Mutating a nanobody against a START-like domain protein

The target was a START-like domain-containing protein from the Bacteroidota/Chlorobiota group.

Target sequence: MKTKFDIEYSITASPQLLYQYISTPSGLTEWFADDVNSRGEFFTFIWGDSEEKAKLVTKKSDEKVKFRWLDEDDAETEYFFELRIVLDELTKDVILLVTDFAEDDEIKDQTQLWDNQISDLKKILGSA

Starting nanobody: QVQLQESGGGLVQAGGSLRLSCAASGTISKKEALGWYRQAPGKQREWVAGIFYSGSAYYADFVKGRFTISRDNAKNTVFLQMNSLKPEDTAVYYCNRLGPGAGSLSNPWGKGTQVTVSS

The predicted pose of the binder on its target:
Amino acid sequence: MKTKFDIEYSITASPQLLYQYISTPSGLTEWFADDVNSRGEFFTFIWGDSEEKAKLVTKKSDEKVKFRWLDEDDAETEYFFELRIVLDELTKDVILLVTDFAEDDEIKDQTQLWDNQISDLKKILGSA
Amino acid sequence: QVQLQESGGGLVQAGGSLRLSCAASGTISKKEALGWYRQAPGKQREWVAGIFYSGSAYYADFVKGRFTISRDNAKNTVFLQMNSLKPEDTAVYYCNRLGPGAGSLSNPWGKGTQVTVSS
């Protein structure tokens, strides 16, 4: 059974710009996957020779997206990832909250992978 | 699907060294990592080390300093140099890819390569 976990990242960008990179096929292709295609709420994420299908189940402009993974029969699984943007009113920092699932002994690995991907996102946002 | 083939295991005396290889067939994304895992008899599989396409390496705390992970991107191959081996390093060693945000669909595990460290 996979365990839900959360990771928090400080982002130097407006919520509106960050939202474009987390909510659109073209934005996600810049940092998250090699290619992203969508038709309606159904997204296909491509990494090398691998293809992963998901359904966009929650979308709130400038705030969050949630993608629920589909199995080989295109049925919704219990697993998802969520990217949520929070403005810290005290510090004015923009925070990206990542929610994901992994086996208990793989959470550290998966966190390292997110750290690497978010590092790439930060570089893109810093050059925009 | 990417297929991964482990090799380089064997029997070695404590204090010895082995170099494991992992050859990948198919395309591994530059946004993914490759990693080494091991499973001793009767124990859960555990992560040992990982490496990004850039060559940036990351290690489990208990093996840091004795093992070095490296990769040859042109040959699509990852290596694990294991030095100062101990009997408790005896396990089947597997390589696999670590994909970002992949749900229930993970790359299948290979047969692995047996490492046996005698006292």
């Amino acid at each position: 059974m996979k365990t839900k976990f959360d990771i928090e990242y400080s982002i130097t960008a407006s919520p509106q710009l960050l939202y474009q990179y987390i909510s659109t096929p073209s934005g996600l292709t810049e940092w998250f996957a090699d290619d992203v295609n969508s038709r309606g709420e159904f997204f296909t994420f491509i990494w090398g020779d691998s293809e992963e299908k998901a359904k966009l189940v929650t979308k709130k402009s400038d705030e969050k997206v949630k993608f629920r993974w589909l199995d080989e029969d295109d049925a919704e699984t219990e697993y998802f990832f969520e990217l949520r943007i929070v403005l810290d009113e005290l510090t004015k920092d923009v925070i990206l909250l990542v929610t994901d699932f992994a086996e208990d002994d793989e959470i550290k690995d998966q966190t390292q992978l997110w750290d690497n991907q978010i590092s790439d996102l930060k570089k893109i946002l810093g050059s925009a | 699907q990417v297929q991964l083939q482990e090799s380089g295991g064997g029997l070695v005396q404590a204090g010895g060294s082995l170099r494991l290889s992992c050859a990948a067939s198919g395309t591994i994304s530059k946004k993914e990592a490759l990693g080494w895992y091991r499973q001793a008899p009767g124990k859960q599989r555990e992560w040992v080390a990982g490496i990004f396409y850039s060559g940036s390496a990351y290690y489990a705390d208990f093996v840091k300093g004795r093992f070095t992970i490296s990769r040859d991107n042109a040959k699509n191959t990852v290596f694990l140099q294991m030095n100062s081996l101990k009997p408790e390093d005896t396990a089947v060693y597997y390589c696999n890819r670590l994909g970002p945000g992949a749900g229930s669909l993970s790359n299948p595990w290979g047969k692995g390569t047996q490492v046996t460290v005698s006292s």

Residues are numbered sequentially along each chain, not by an antibody scheme. All structures and binding effects here are model predictions, and experiments might show otherwise.

The starting nanobody's CDR1 lay against target Trp31 to Asp34 and Trp47 to Asp49. Its CDR2 and framework met the target helix carrying Lys108, Asp109, Gln112, Leu113 and Asn116. CDR3 touched that helix too, and reached target Trp47, Ser50 and Glu72. All mutations below were in the binder.

1. If I had to sum up Ser29Asn in CDR1, the prediction would be "far worse". Serine had hydrogen-bonded to target Asp34 and packed against target Trp47. The variant could not be placed reliably, so crowding by the larger amide was only a possible explanation.

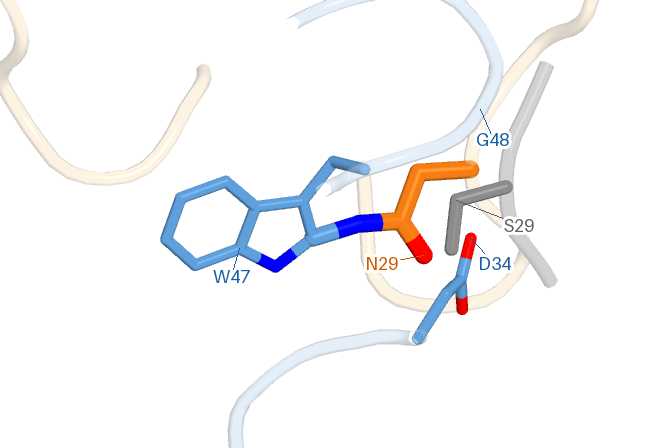
Ser29Asn beside target Asp34, Trp47 and Gly48, with the old side chain gray, the new one orange and target residues blue. In every panel, a dashed line is a polar contact in that particular model; the text counts only contacts that most of the models share.

2. The predicted outcome of Tyr58Asp with Leu98Thr was a loss of engagement. Tyr58 in CDR2 had rested on target Gln112, and Leu98 in CDR3 on target Asp109 and Leu113. Both replacements offered less nonpolar surface, but no dependable pose emerged and neither could be singled out.

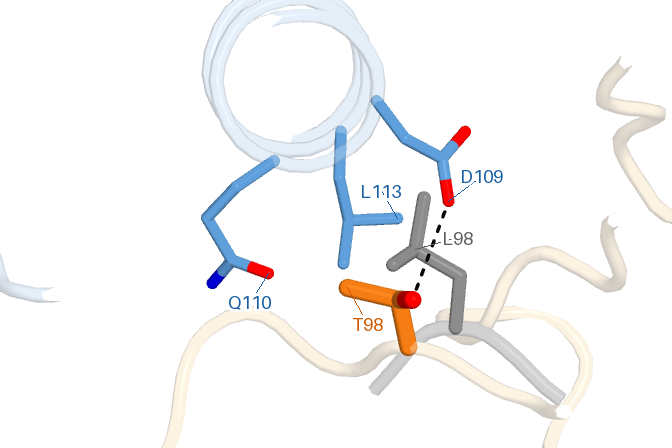
Leu98Thr with target Asp109, Gln110 and Leu113.

3. With Glu32Arg and Gly101Glu, the modelled interaction suffered badly. Glu32 in CDR1 had packed on target Trp47, while Gly101 in CDR3 had grazed target Trp69, Asp100 and Gln110. A glutamate near Asp100 might be repelled, but the placement was uncertain and the charge reversal at 32 could equally have mattered.

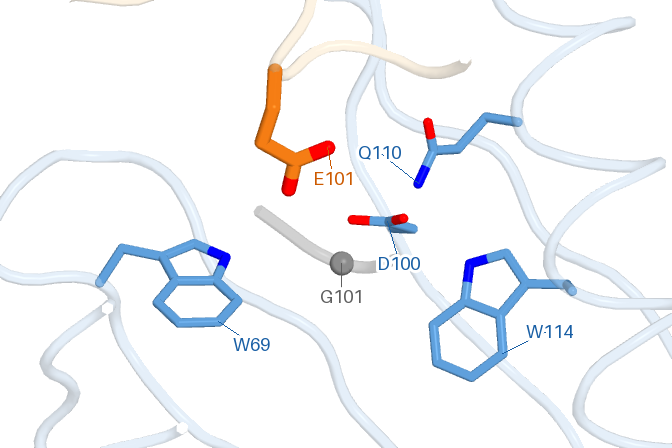
Gly101Glu, laid onto the earlier design's pose, with target Trp69, Asp100, Gln110 and Trp114.

4. For Gly26Asn with Phe52Asn, the prediction came to "far worse". Gly26 in CDR1 had only brushed target Asp49, whereas Phe52 in CDR2 had covered target Gln112, Leu113 and Asn116. A polar amide plausibly suited Leu113 poorly, though the paired mutations and unreliable pose left that unproven.

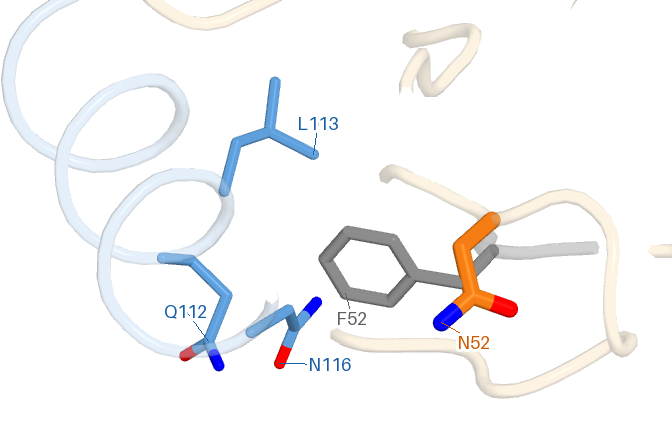
Phe52Asn with target Gln112, Leu113 and Asn116.

5. The computed outcome of Ser29Asp with Tyr58Leu was a large loss. Aspartate put a negative charge where serine had bonded to target Asp34, and leucine replaced the ring lying on target Gln112. Repulsion was a reasonable suspicion, but no trustworthy pose was available to check it.

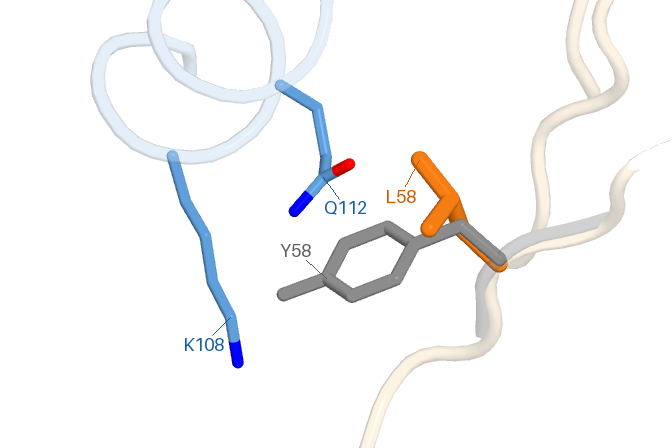
Tyr58Leu, laid onto the earlier design's pose, with target Lys108 and Gln112.

6. With Ser29Leu, the predicted interaction suffered heavily, and the binding position was again uncertain. Leucine's side chain cannot hydrogen-bond to target Asp34, and it probably needed more room beside target Trp47 than serine had.

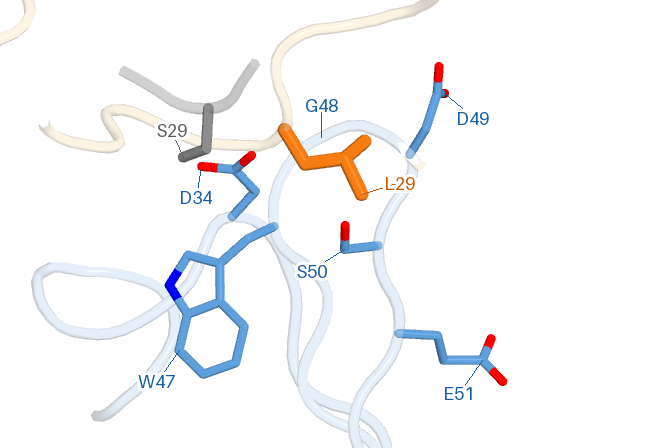
Ser29Leu, laid onto the earlier design's pose, with target Asp34 and Trp47 to Glu51.

7. In a word, Leu105Tyr in CDR3 was predicted to be neutral. Leucine had packed on target Glu72, while tyrosine only skimmed target Lys2 and Glu52. Elsewhere, binder Tyr37 gained contact with target Glu106 and Asp109, and binder Ser104 with target Trp69, perhaps compensating. The starting design remained the running best.

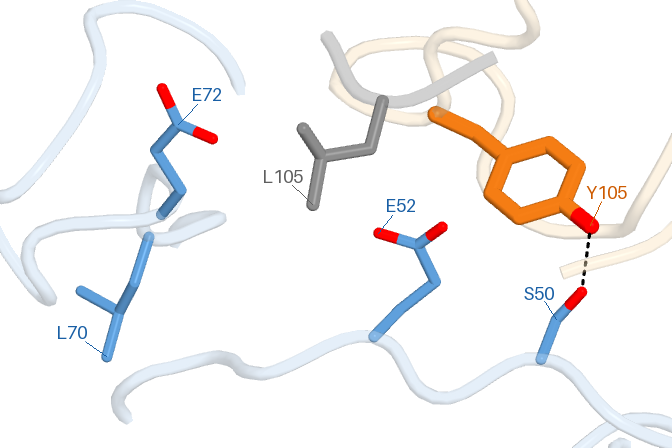
Leu105Tyr with target Ser50, Glu52, Leu70 and Glu72.

8. The predicted outcome of Ser104Gly in CDR3 was essentially no change, and it was not kept. Serine had lightly touched target Lys2 and Thr77, and glycine was similarly loose against Lys2 and Trp69. The hydroxyl apparently contributed little.

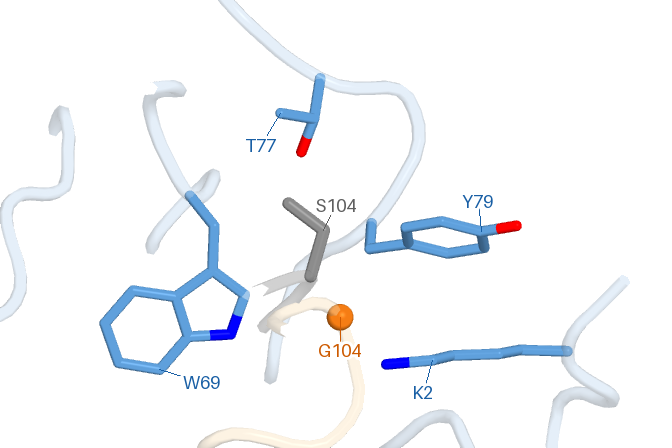
Ser104Gly with target Lys2, Trp69, Thr77 and Tyr79.

9. With Thr27Val in CDR1, the modelled interaction was about the same. Similarly shaped valine kept the packing on target Gly48 and the backbone hydrogen bonds to Asp49, suggesting that the main chain did the work here. It also packed on Asp49, and binder Gly101 gained a backbone bond to target Gln110, but threonine stayed.

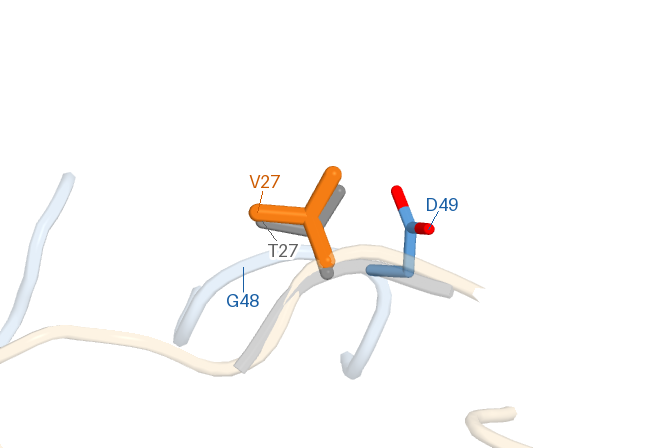
Thr27Val with target Gly48 and Asp49.

10. My word for the Gly26Val prediction would be "neutral". Like glycine, valine scarcely reached target Asp49. Binder Lys31 traded its salt bridge with target Asp34 for a hydrogen bond to the backbone of target Thr29. The running best was unchanged.

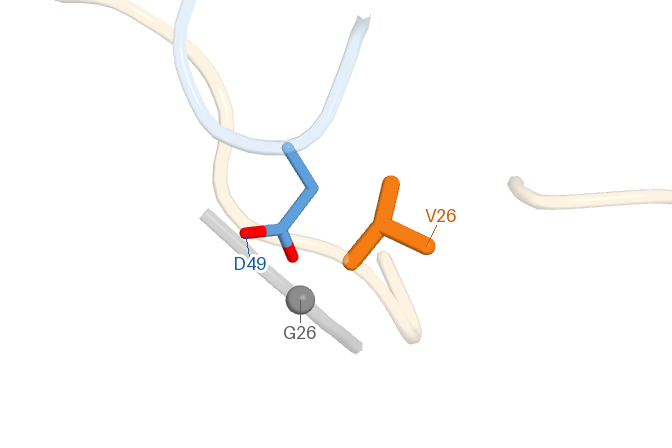
Gly26Val with target Asp49.

11. The outcome of Arg97Glu with Gly103Asp, both in CDR3, was a large predicted loss. Arg97 had hydrogen-bonded to target Ser50, and Gly103 had sat loosely by target Lys2 and Trp69. Added negative charge may have clashed with the acidic residues flanking Ser50, but the pose was unreliable and the mutations were not separated.

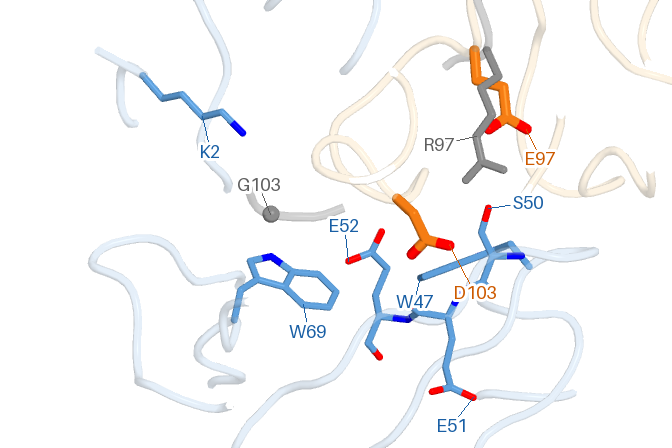
Arg97Glu and Gly103Asp, laid onto the earlier design's pose, with target Lys2, Trp47, Ser50, Glu51, Glu52 and Trp69.

12. With Phe52Leu, the predicted interaction benefited greatly, making this variant the running best. Leucine gave up target Gln112 but kept Leu113 and Asn116. Binder Ala33 now packed on Leu113, which binder Leu98 left, while binder Lys31 reached target Gln117 and binder Thr27 added a hydrogen bond to target Asp49. A smaller, still hydrophobic side chain may have let CDR1 settle closer.

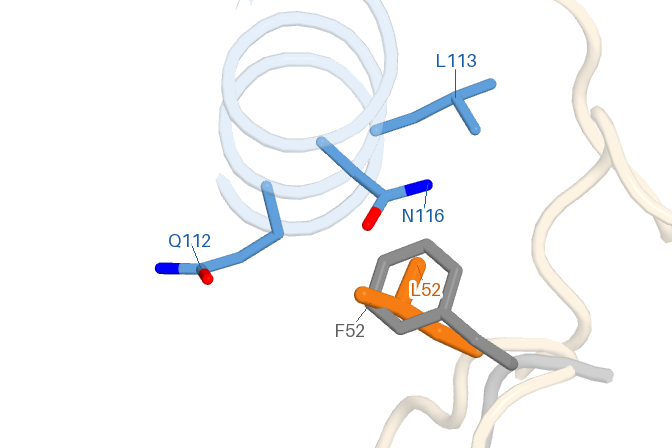
Phe52Leu with target Gln112, Leu113 and Asn116.

13. In a word, Leu98Arg was predicted to be better, and it joined Phe52Leu in the running best. Leucine had by then lain against target Glu106, Asp109 and Gln110, a polar, acidic patch. Arginine formed a salt bridge with Asp109 and a hydrogen bond to Gln110, probably a better chemical match. Binder Trp47 gained a backbone bond to target Asp105 and packing on Glu106, although binder Tyr37 lost its contacts with Asp105 and Asp109, and Thr27 lost its added bond.

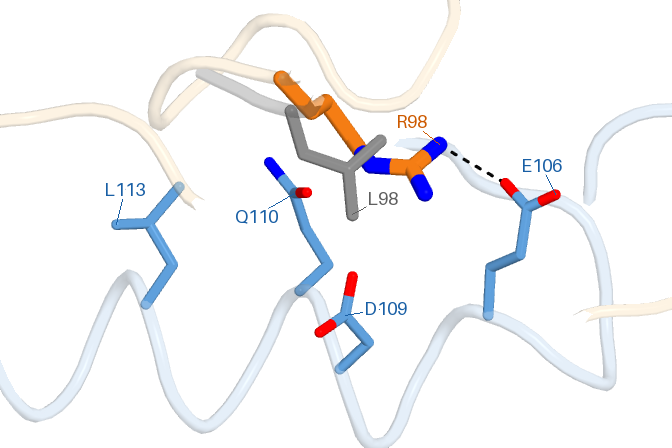
Leu98Arg with target Glu106, Asp109, Gln110 and Leu113.

14. The predicted outcome of Ser29Asn on this new background was a large loss. Asparagine preserved the bond to target Asp34 and the packing on target Trp47. However, binder Thr27 lost its packing on target Gly48 and its backbone pairing with Asp49, and binder Trp47 lost its bond to target Asp105. The extra bulk may have shifted CDR1.

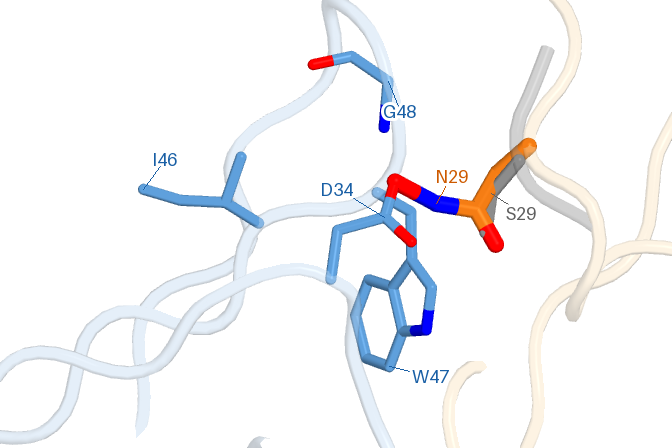
Ser29Asn with target Asp34, Ile46, Trp47 and Gly48.

15. With Gly99Ala and Ser106Asp in CDR3, the computed interaction benefited, and both entered the running best. Alanine kept glycine's backbone bond to target Gln110 and added packing on target Trp47. Aspartate turned a glancing contact with target Lys2 into a salt bridge, and binder Ala102 settled on target Trp69. Either mutation, or both, could have produced the gain.

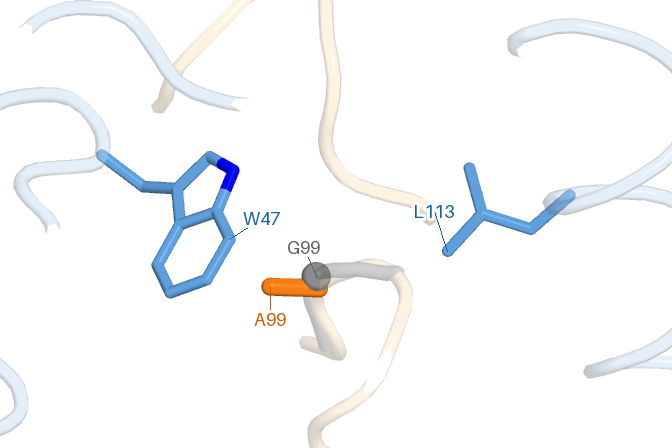
Gly99Ala with target Trp47 and Leu113.

16. I would sum up the Ser29Ala prediction as "far worse". Alanine still packed on target Trp47 but could not bond to Asp34. Binder Lys31 lost its Asp34 salt bridge, Thr27 its backbone pairing with target Asp49, and binder Trp47 its bond to target Asp105. New polar contacts from binder Lys31, Tyr37 and Arg45 did not compensate. Taken together, the position 29 variants suggested a need for both small size and a hydroxyl.

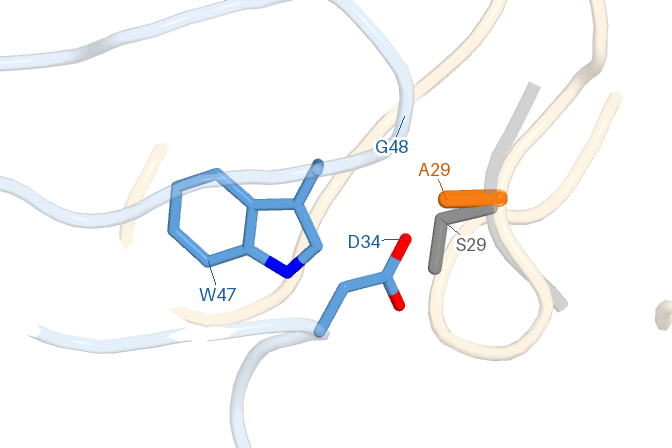
Ser29Ala with target Asp34, Trp47 and Gly48.

The overall best design carried Phe52Leu, Leu98Arg, Gly99Ala and Ser106Asp. It was predicted to bind far better than the start, with a confidently modelled interface.

Final nanobody: QVQLQESGGGLVQAGGSLRLSCAASGTISKKEALGWYRQAPGKQREWVAGILYSGSAYYADFVKGRFTISRDNAKNTVFLQMNSLKPEDTAVYYCNRRAPGAGSLDNPWGKGTQVTVSS

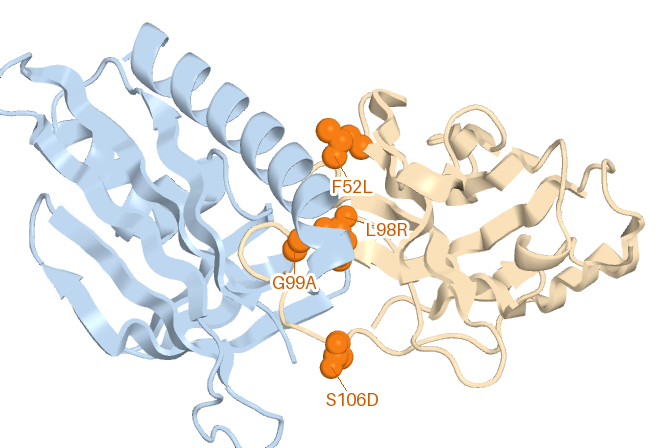
The whole final complex, with the target pale blue, the binder pale orange and side chains differing from the start as orange spheres.

The predictions favored serine at binder position 29, beside target Asp34 and Trp47, with neighboring Lys31 reaching Asp34 and the backbone at 27 paired with target Asp49. Along the target helix, they favored leucine over phenylalanine at 52 against Leu113, and arginine at 98 against Asp109 and Gln110. Alanine at 99 on target Trp47 and aspartate at 106 by target Lys2 were favored as a pair. Pro100 packed among target Phe32, Trp47, Leu113 and Trp114, but was never varied.

Positions 26, 27, 104 and 105 tolerated the single mutations tried, without predicted gain. The clearest thing to avoid was replacing Ser29. The predictions also disfavored variants that put asparagine at 52, removed Tyr58, or added acids at 97, 101 or 103, though each of those changes came paired with another.